Q: Let's go through one antibody design, one mutation at a time. The target is a transcriptional antiterminator from Pseudomonas, with this sequence: MTYQPLDCGLYDFIEMVCMRHNLLDVEMLDGQRIKARALTTKTSASKEEYLQLESPNLLQEVRLDMISAITVMDEGEGYQRKDFTIGSCAI
The binder is an antibody Fv, a heavy-chain and a light-chain variable domain, and it starts as: VH: EVQLVESGGGLVQPGGSLRLSCAASGFTSSNYAMHWVRQAPGKGLEWVASILTYDGWTSYADSVKGRFTISADTSKNTAYLQMNSLRAEDTAVYYCARRESFDGTYWGQGTLVTVSS VL: DIQMTQSPSSLSASVGDRVTITCRASQSIYNDLAWYQQKPGKAPKLLIYSASKLGSGVPSRFSGSRSGTDFTLTISSLQPEDFATYYCQQGFSDTPTFGQGTKVEIK

Predicted complex (target, then binder):
Amino acid sequence: MTYQPLDCGLYDFIEMVCMRHNLLDVEMLDGQRIKARALTTKTSASKEEYLQLESPNLLQEVRLDMISAITVMDEGEGYQRKDFTIGSCAI
Amino acid sequence: EVQLVESGGGLVQPGGSLRLSCAASGFTSSNYAMHWVRQAPGKGLEWVASILTYDGWTSYADSVKGRFTISADTSKNTAYLQMNSLRAEDTAVYYCARRESFDGTYWGQGTLVTVSS
Amino acid sequence: DIQMTQSPSSLSASVGDRVTITCRASQSIYNDLAWYQQKPGKAPKLLIYSASKLGSGVPSRFSGSRSGTDFTLTISSLQPEDFATYYCQQGFSDTPTFGQGTKVEIK
């Protein structure tokens, strides 16, 4: 599947959770869930963008266009679910 | 040069306790994961416990939950495994492993724990 | 728990042979699969992380690939020092699991 870049508002969200090292519940398009802390993003040689996630067990990478939603789980952060399947960009 | 050295293994009776240590040297990272992985004689690898030093997030294998406790003292560059209520099936070489990055997982040489009457 | 089914349990091969070892996950683990090499009496050594990426200092004759939940470790030209037991490991779930191991014997 050809990688599709995220909407610009979603990149800002991803940058924020990485900067704050937030604990996330990451919902994947195939319905699987990942509980992990956000680390950073990486771009592959083929220009695919990945979110690096950290848990006690292994470092994980998920392709940004395969994410359906993210919920920030840190106490005091609010548990707002961010839907990745709804595209919008504020120019 | 990075190094991990386990200590604290030995012979113990069933129901006894041991505390394993994993002393790290040569590492510069402040956030990392530590793991204990064991290998019974002649058998494969079995994960035991992990800790993420950033927030103290731990996880345990079902076979050791409630009996073993992983901890880390980042100021001493040392991780620990407190093993209580030991059973014969806990007999194994215990390795500590430290995850620095995607490509940087380092292992100690192991310490033998023998649980027998 | 996610079961990691590794095959074969052992194999014998000659120096220079192409060797493949497979590992199947009981559910999707994306690319969260590592391969380790363990020689007798030694600690495991990381070979492959993220299904296909070489660990630090690992010779390029080692490679990893993924097709769905099937993972393959390939040694393109077996060397005498590659006599060892190989383990796959998933770290996707809260309870990491290893395959049973594949013993590679050099003939």
Where do the two meet?

A: On the target, the site covers strand residues from L23 to R37 and from Q52 to E61, plus the loop S55 to L58 between the latter. On the binder, heavy-chain W57 covers L23, K35, A36, S55 and P56, while R99 pairs with E54 and D55 with R37. Light-chain K53 pairs with E61. Numbers run sequentially along each chain, not in an antibody scheme. Structures and binding outcomes alike are computed, and nothing here has been measured.

Q: The first step joins heavy-chain F102→Y with light-chain K53→L. F102 lies against the target's Q52, L59, Q60 and E61; K53 forms a salt bridge with E61. Is the double variant a poorer binder of the target than the incumbent?

A: Yes, a much poorer binder, by prediction, so the starting design remains the incumbent. The model finds no dependable placement for the variant. Leucine cannot pair with E61's charge, and tyrosine adds a polar hydroxyl to a greasy ring; either could be to blame, and the pair can't be separated.

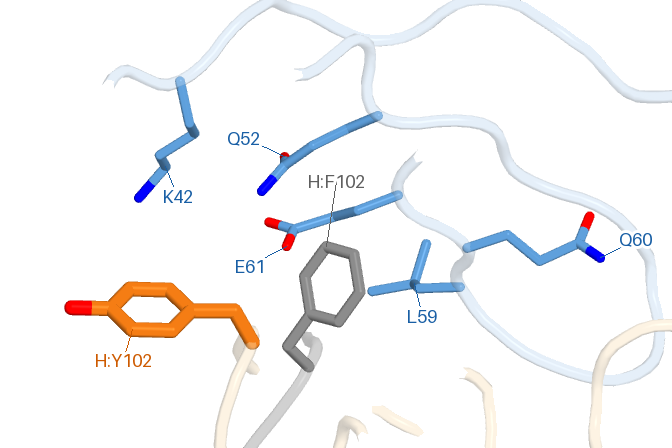
Heavy-chain F102→Y, with the old side chain in gray, the new one in orange and the target's K42, Q52, L59, Q60 and E61 in blue. Throughout, dashed lines are the polar contacts of just the one model drawn; some don't hold up in repeat predictions, and the text doesn't count them.

Q: Next, heavy-chain Y54→F and F102→L together. Y54 touches the target's H21 and R37, and F102 has the contacts just described. Pick the right word for the variant's binding: stronger or weaker?

A: Weaker, and by a wide margin in the prediction. The incumbent stays. Again no clear placement emerges. Y54→F keeps the ring but drops the hydroxyl, while F102→L gives up a ring; which matters more is unresolved.

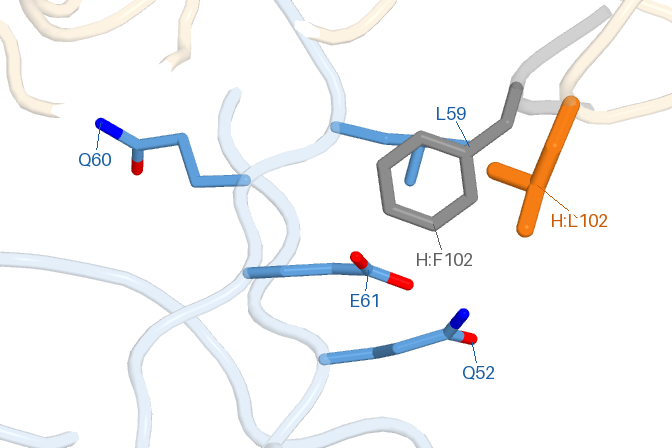
Heavy-chain F102→L beside the target's Q52, L59, Q60 and E61.

Q: Take heavy-chain Y54→A by itself, then. The tyrosine sits in CDR-H2 against H21 and R37. Is binding lost?

A: Yes, predicted binding declines sharply, and the incumbent is kept. The model can't place this variant with confidence either. With a single mutation the inference is cleaner: alanine is too small to replace the tyrosine's broad aromatic contact with H21 and R37.

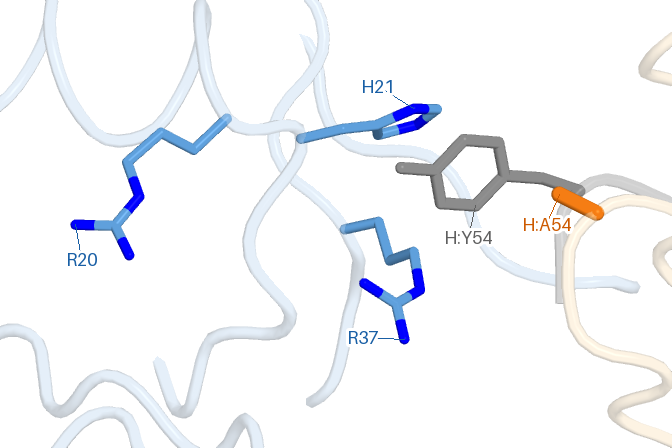
Heavy-chain Y54→A beside the target's R20, H21 and R37.

Q: Now heavy-chain Y54→G with light-chain P96→G. Y54 is the same H21 and R37 contact; P96, in CDR-L3, packs against the target's N57. Does the pair push the affinity up or down?

A: Down, and far down, the model expects. The incumbent is unchanged, and the variant's pose is unreliable. Glycine at 54 removes the whole side chain, which fits the alanine result, but this pair alone doesn't tell us what P96→G contributes.

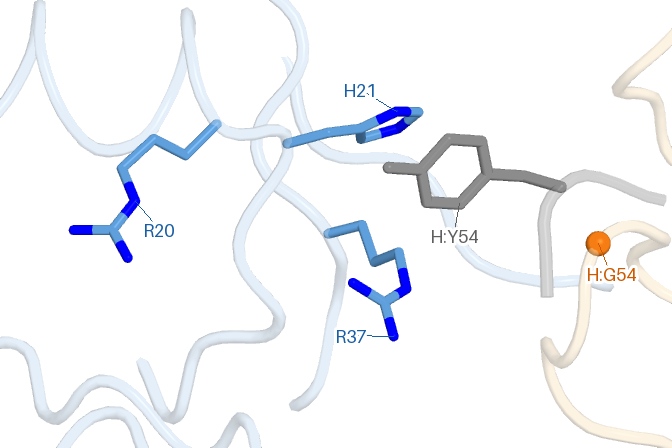
Heavy-chain Y54→G beside the target's R20, H21 and R37.

Q: Heavy-chain S50→A with light-chain F92→L comes next. S50 touches P56 and hydrogen-bonds to N57; F92 packs on I34. Tell me what the pair does to affinity for the target.

A: It lowers it greatly, according to the prediction, so the incumbent holds. No trustworthy pose remains. Alanine can't make the serine's side-chain hydrogen bond, and leucine lacks the phenylalanine's ring. Either loss may matter, and the step doesn't say which.

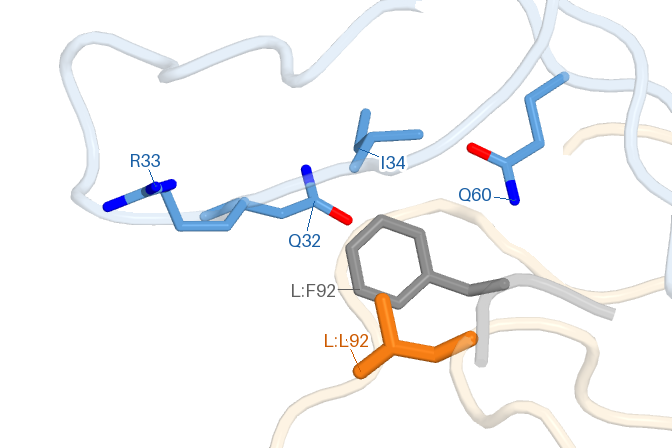
Light-chain F92→L beside the target's Q32, R33, I34 and Q60.

Q: Moving to the light-chain: Y30→M with G91→M. Y30 hydrogen-bonds to D30 and also packs on D30 and Q32, while G91 only grazes N57 and L58. Is this variant a poorer binder than the incumbent?

A: No, a roughly equivalent binder is predicted, and the incumbent is retained. M30 still packs on Q32 but loses D30, and M91 makes no more of N57 and L58 than glycine did. Light-chain S28 gains a hydrogen bond to Q32, which may offset some of the loss.

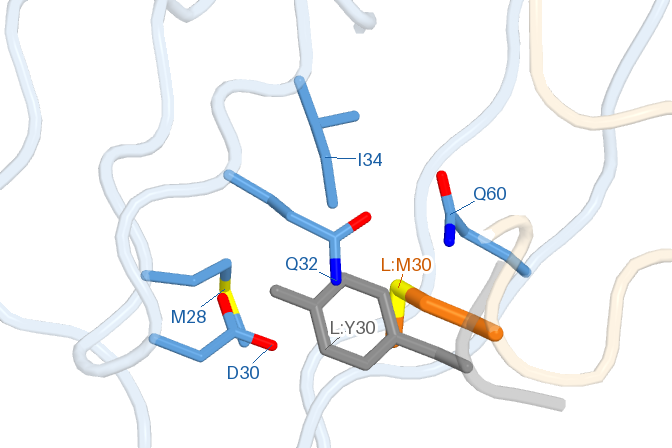
Light-chain Y30→M beside the target's M28, D30, Q32, I34 and Q60.

Q: Heavy-chain W57→Y and R99→H are made together. W57 spans L23, K35, A36, S55 and P56. R99 forms a salt bridge with E54, hydrogen-bonds to the backbone of S55 and P56, and packs on L59. Stronger or weaker?

A: Weaker, very much so in the prediction, and the incumbent stands. The modelled complex loses its definite arrangement. Tyrosine offers a smaller surface than tryptophan, and histidine is shorter than arginine and less reliably charged. Both changes plausibly hurt, but their shares are unknown.

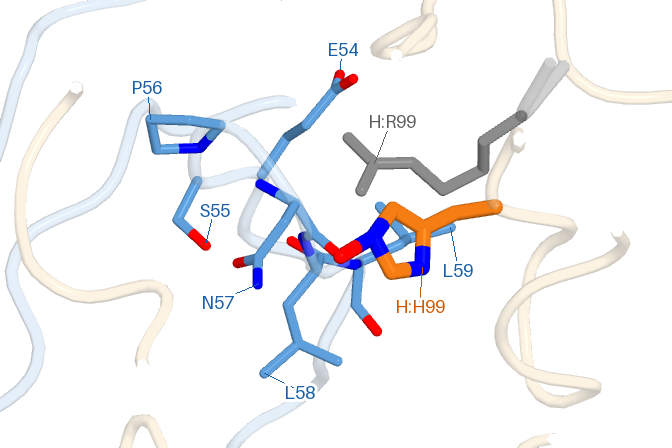
Heavy-chain R99→H beside the target's E54, S55, P56, N57, L58 and L59.

Q: One mutation now: heavy-chain D55→N. The aspartate packs on R37 and forms a salt bridge with it. Is binding lost?

A: Yes, a severe decline is predicted; the incumbent stays in place. No confident arrangement survives. Asparagine is almost the same size but uncharged, so the likely reason is the missing negative charge opposite R37.

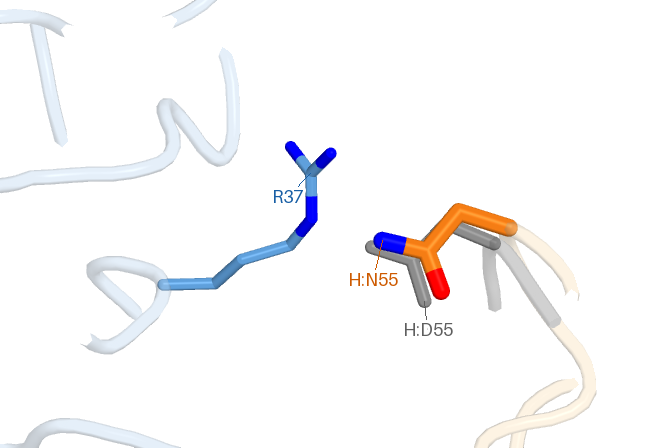
Heavy-chain D55→N beside the target's R37.

Q: Heavy-chain I51→Y? The isoleucine makes only slight contact with P56. Would this push the affinity up or down?

A: Down, and heavily, in the model's estimate, leaving the incumbent as it was. The variant has no settled pose. The few contacts of I51 don't explain so large an effect. Tyrosine is bulkier and more polar, so it may disturb the loop around it, though that is a guess.

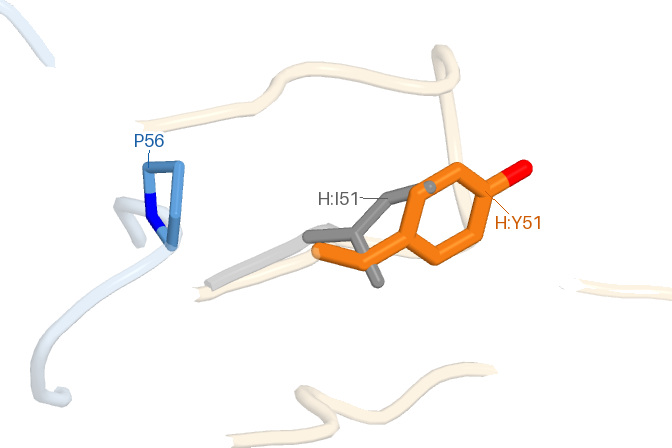
Heavy-chain I51→Y beside the target's P56.

Q: Heavy-chain Y54→G returns, this time without the light-chain change. The old residue touches H21 and R37, as before. What does it do to affinity?

A: It lowers it drastically, the prediction says, and the incumbent remains. The placement is again uncertain. Losing Y54's side chain is therefore enough to spoil the modelled binding, so the earlier pair's failure need not involve P96→G.

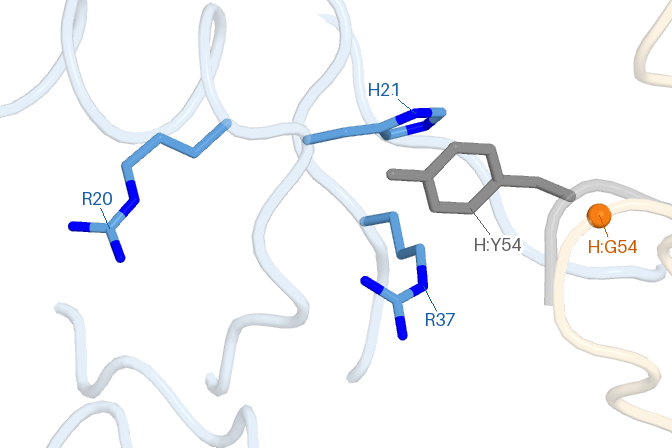
Heavy-chain Y54→G, without a second mutation, beside the target's R20, H21 and R37.

Q: Back to CDR-L1, with light-chain S28→K and Y30→L. S28 just brushes Q32; Y30 has its D30 hydrogen bond and its packing on D30 and Q32. Is the pair a poorer binder than the incumbent?

A: No, about an equal one by prediction, and the incumbent is not replaced. K28 still only brushes Q32, and L30 keeps only light contact with D30 and Q32. As with methionine, losing the tyrosine's hydrogen bond costs little overall, which suggests this edge of the site is forgiving.

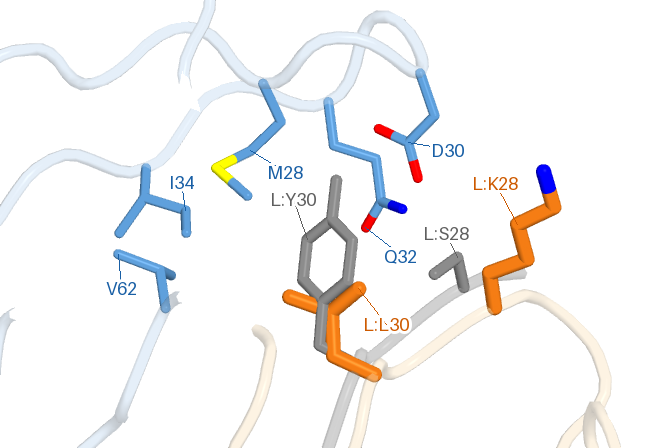
Light-chain Y30→L and S28→K beside the target's M28, D30, Q32, I34 and V62.

Q: Light-chain D32→S and Q89→R are next. D32 packs on the target's Q60, and Q89 has no lasting contact with the target. Stronger or weaker?

A: Stronger, in the prediction, so this variant becomes the incumbent and both mutations carry forward. S32 now hydrogen-bonds to Q60, and R89 just reaches N57. The new hydrogen bond is a plausible source of the gain, but the two mutations came together and the credit can't be divided.

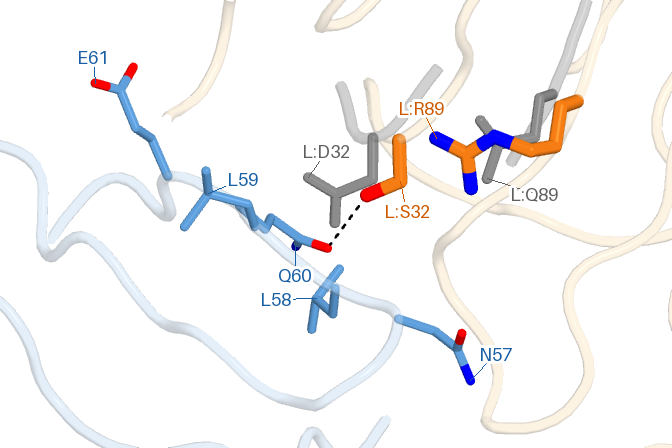
Light-chain D32→S and Q89→R beside the target's N57, L58, L59, Q60 and E61.

Q: On that new incumbent, light-chain P96→G is made alone. P96 packs on N57. Is binding lost?

A: No, it's gained, as far as the model can tell, and G96 joins S32 and R89 in the incumbent. Glycine itself barely meets N57. Elsewhere, though, heavy-chain H35 now packs on N57, and R99 adds a hydrogen bond to N57's backbone and packing on L58, while L52 loses its contact with S55. Removing the proline's bulk may let other residues close in around N57.

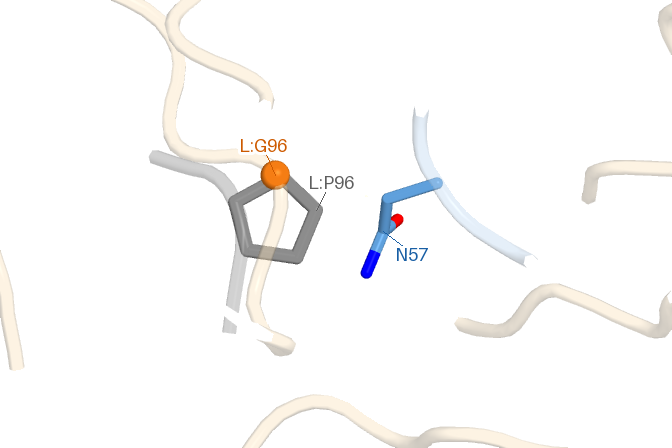
Light-chain P96→G beside the target's N57.

Q: Heavy-chain Y54→N on this incumbent: the tyrosine still packs on H21 and R37. Does it push the affinity up or down?

A: Down, by a large amount in the prediction, and the incumbent is kept. N54 has no steady contact with the target. Asparagine is polar but small and has no ring, so it fails much as alanine and glycine do.

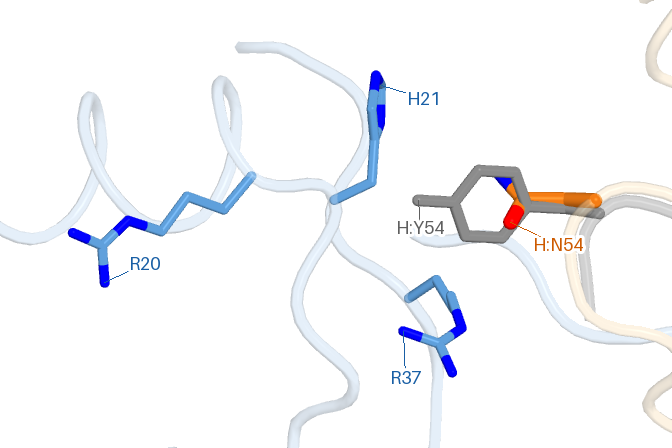
Heavy-chain Y54→N beside the target's R20, H21 and R37.

Q: And heavy-chain L52→F? The leucine packs on E54 and P56. What happens to affinity?

A: The mutation lowers it profoundly, by the model's reckoning, so the incumbent stays. No clear pose is left. Phenylalanine is also greasy, so lost hydrophobicity is an unlikely cause; its larger, flat ring may simply not fit where leucine does.

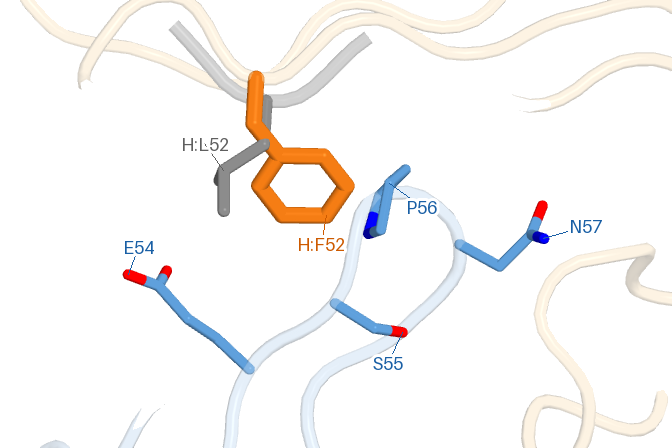
Heavy-chain L52→F beside the target's E54, S55, P56 and N57.

Q: Light-chain R89→L tests a residue brought in earlier. In the incumbent, R89 hydrogen-bonds to N57, both its side chain and its backbone. Is the variant a poorer binder?

A: No, an equivalent one, more or less, is predicted, and the incumbent keeps R89. L89 only skims L58. The arginine's hydrogen bonds thus seem to add little here, perhaps because several other residues also hold N57.

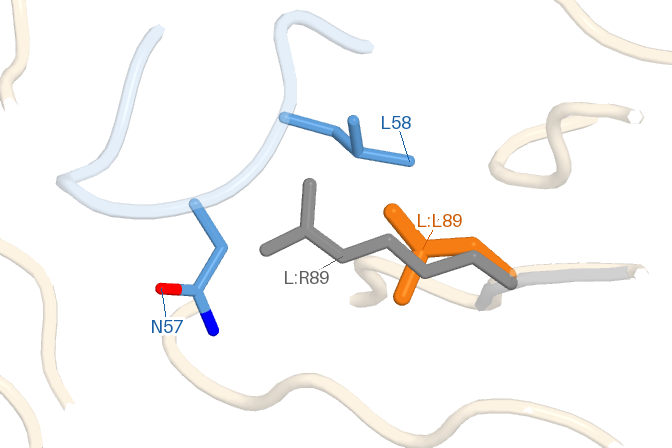
Light-chain R89→L beside the target's N57 and L58.

Q: Heavy-chain T105→V sits in CDR-H3, where the threonine has no steady contact with the target. Stronger or weaker?

A: Neither; the prediction has them about equal, and the incumbent is unchanged. V105 has no steady contact either, which fits the flat result.

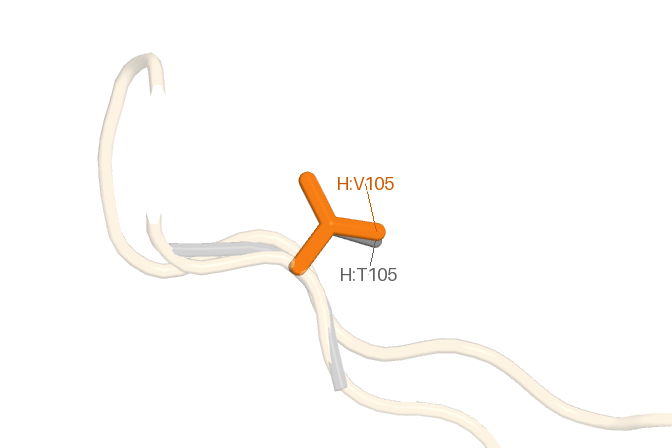
Heavy-chain T105→V, with no target residue close enough to be drawn.

Q: Which design is best overall, then?

A: The incumbent from the P96→G step. It differs from the start by three light-chain mutations, D32→S, Q89→R and P96→G, and is predicted to bind far better than the start, with moderate confidence in its interface. Its sequence is: VH: EVQLVESGGGLVQPGGSLRLSCAASGFTSSNYAMHWVRQAPGKGLEWVASILTYDGWTSYADSVKGRFTISADTSKNTAYLQMNSLRAEDTAVYYCARRESFDGTYWGQGTLVTVSS VL: DIQMTQSPSSLSASVGDRVTITCRASQSIYNSLAWYQQKPGKAPKLLIYSASKLGSGVPSRFSGSRSGTDFTLTISSLQPEDFATYYCRQGFSDTGTFGQGTKVEIK

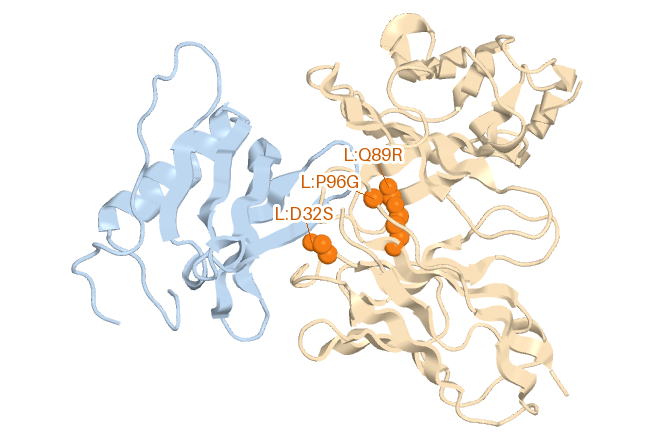
The whole final complex, with the target in pale blue, the binder in pale orange and the side chains that differ from the start as orange spheres.

Q: What does this target want from a binder?

A: The predictions favor a heavy-chain CDR-H2 that is left largely alone. Position 54 needs a large aromatic side chain against H21 and R37: alanine, glycine and asparagine all fail, and phenylalanine was tried only in a failing pair. Position 55 needs a negative charge for R37. Leucine at 52 and isoleucine at 51 are best kept, since the bulkier rings tried there fail.

Other advice is less certain, because the mutations came in pairs. It is prudent to keep W57's broad surface, R99's charge opposite E54, F102's ring, S50's hydrogen bond to N57, and light-chain F92 and K53, the latter facing E61.

The light-chain has more freedom. Position 30 accepts methionine or leucine in the pairs tried, and 89 accepts arginine or leucine. Serine at 32 suits Q60, though its gain came alongside R89. At 96, small glycine is favored beside N57. Above all, avoid shrinking Y54, neutralizing D55 or adding bulk at 51 and 52.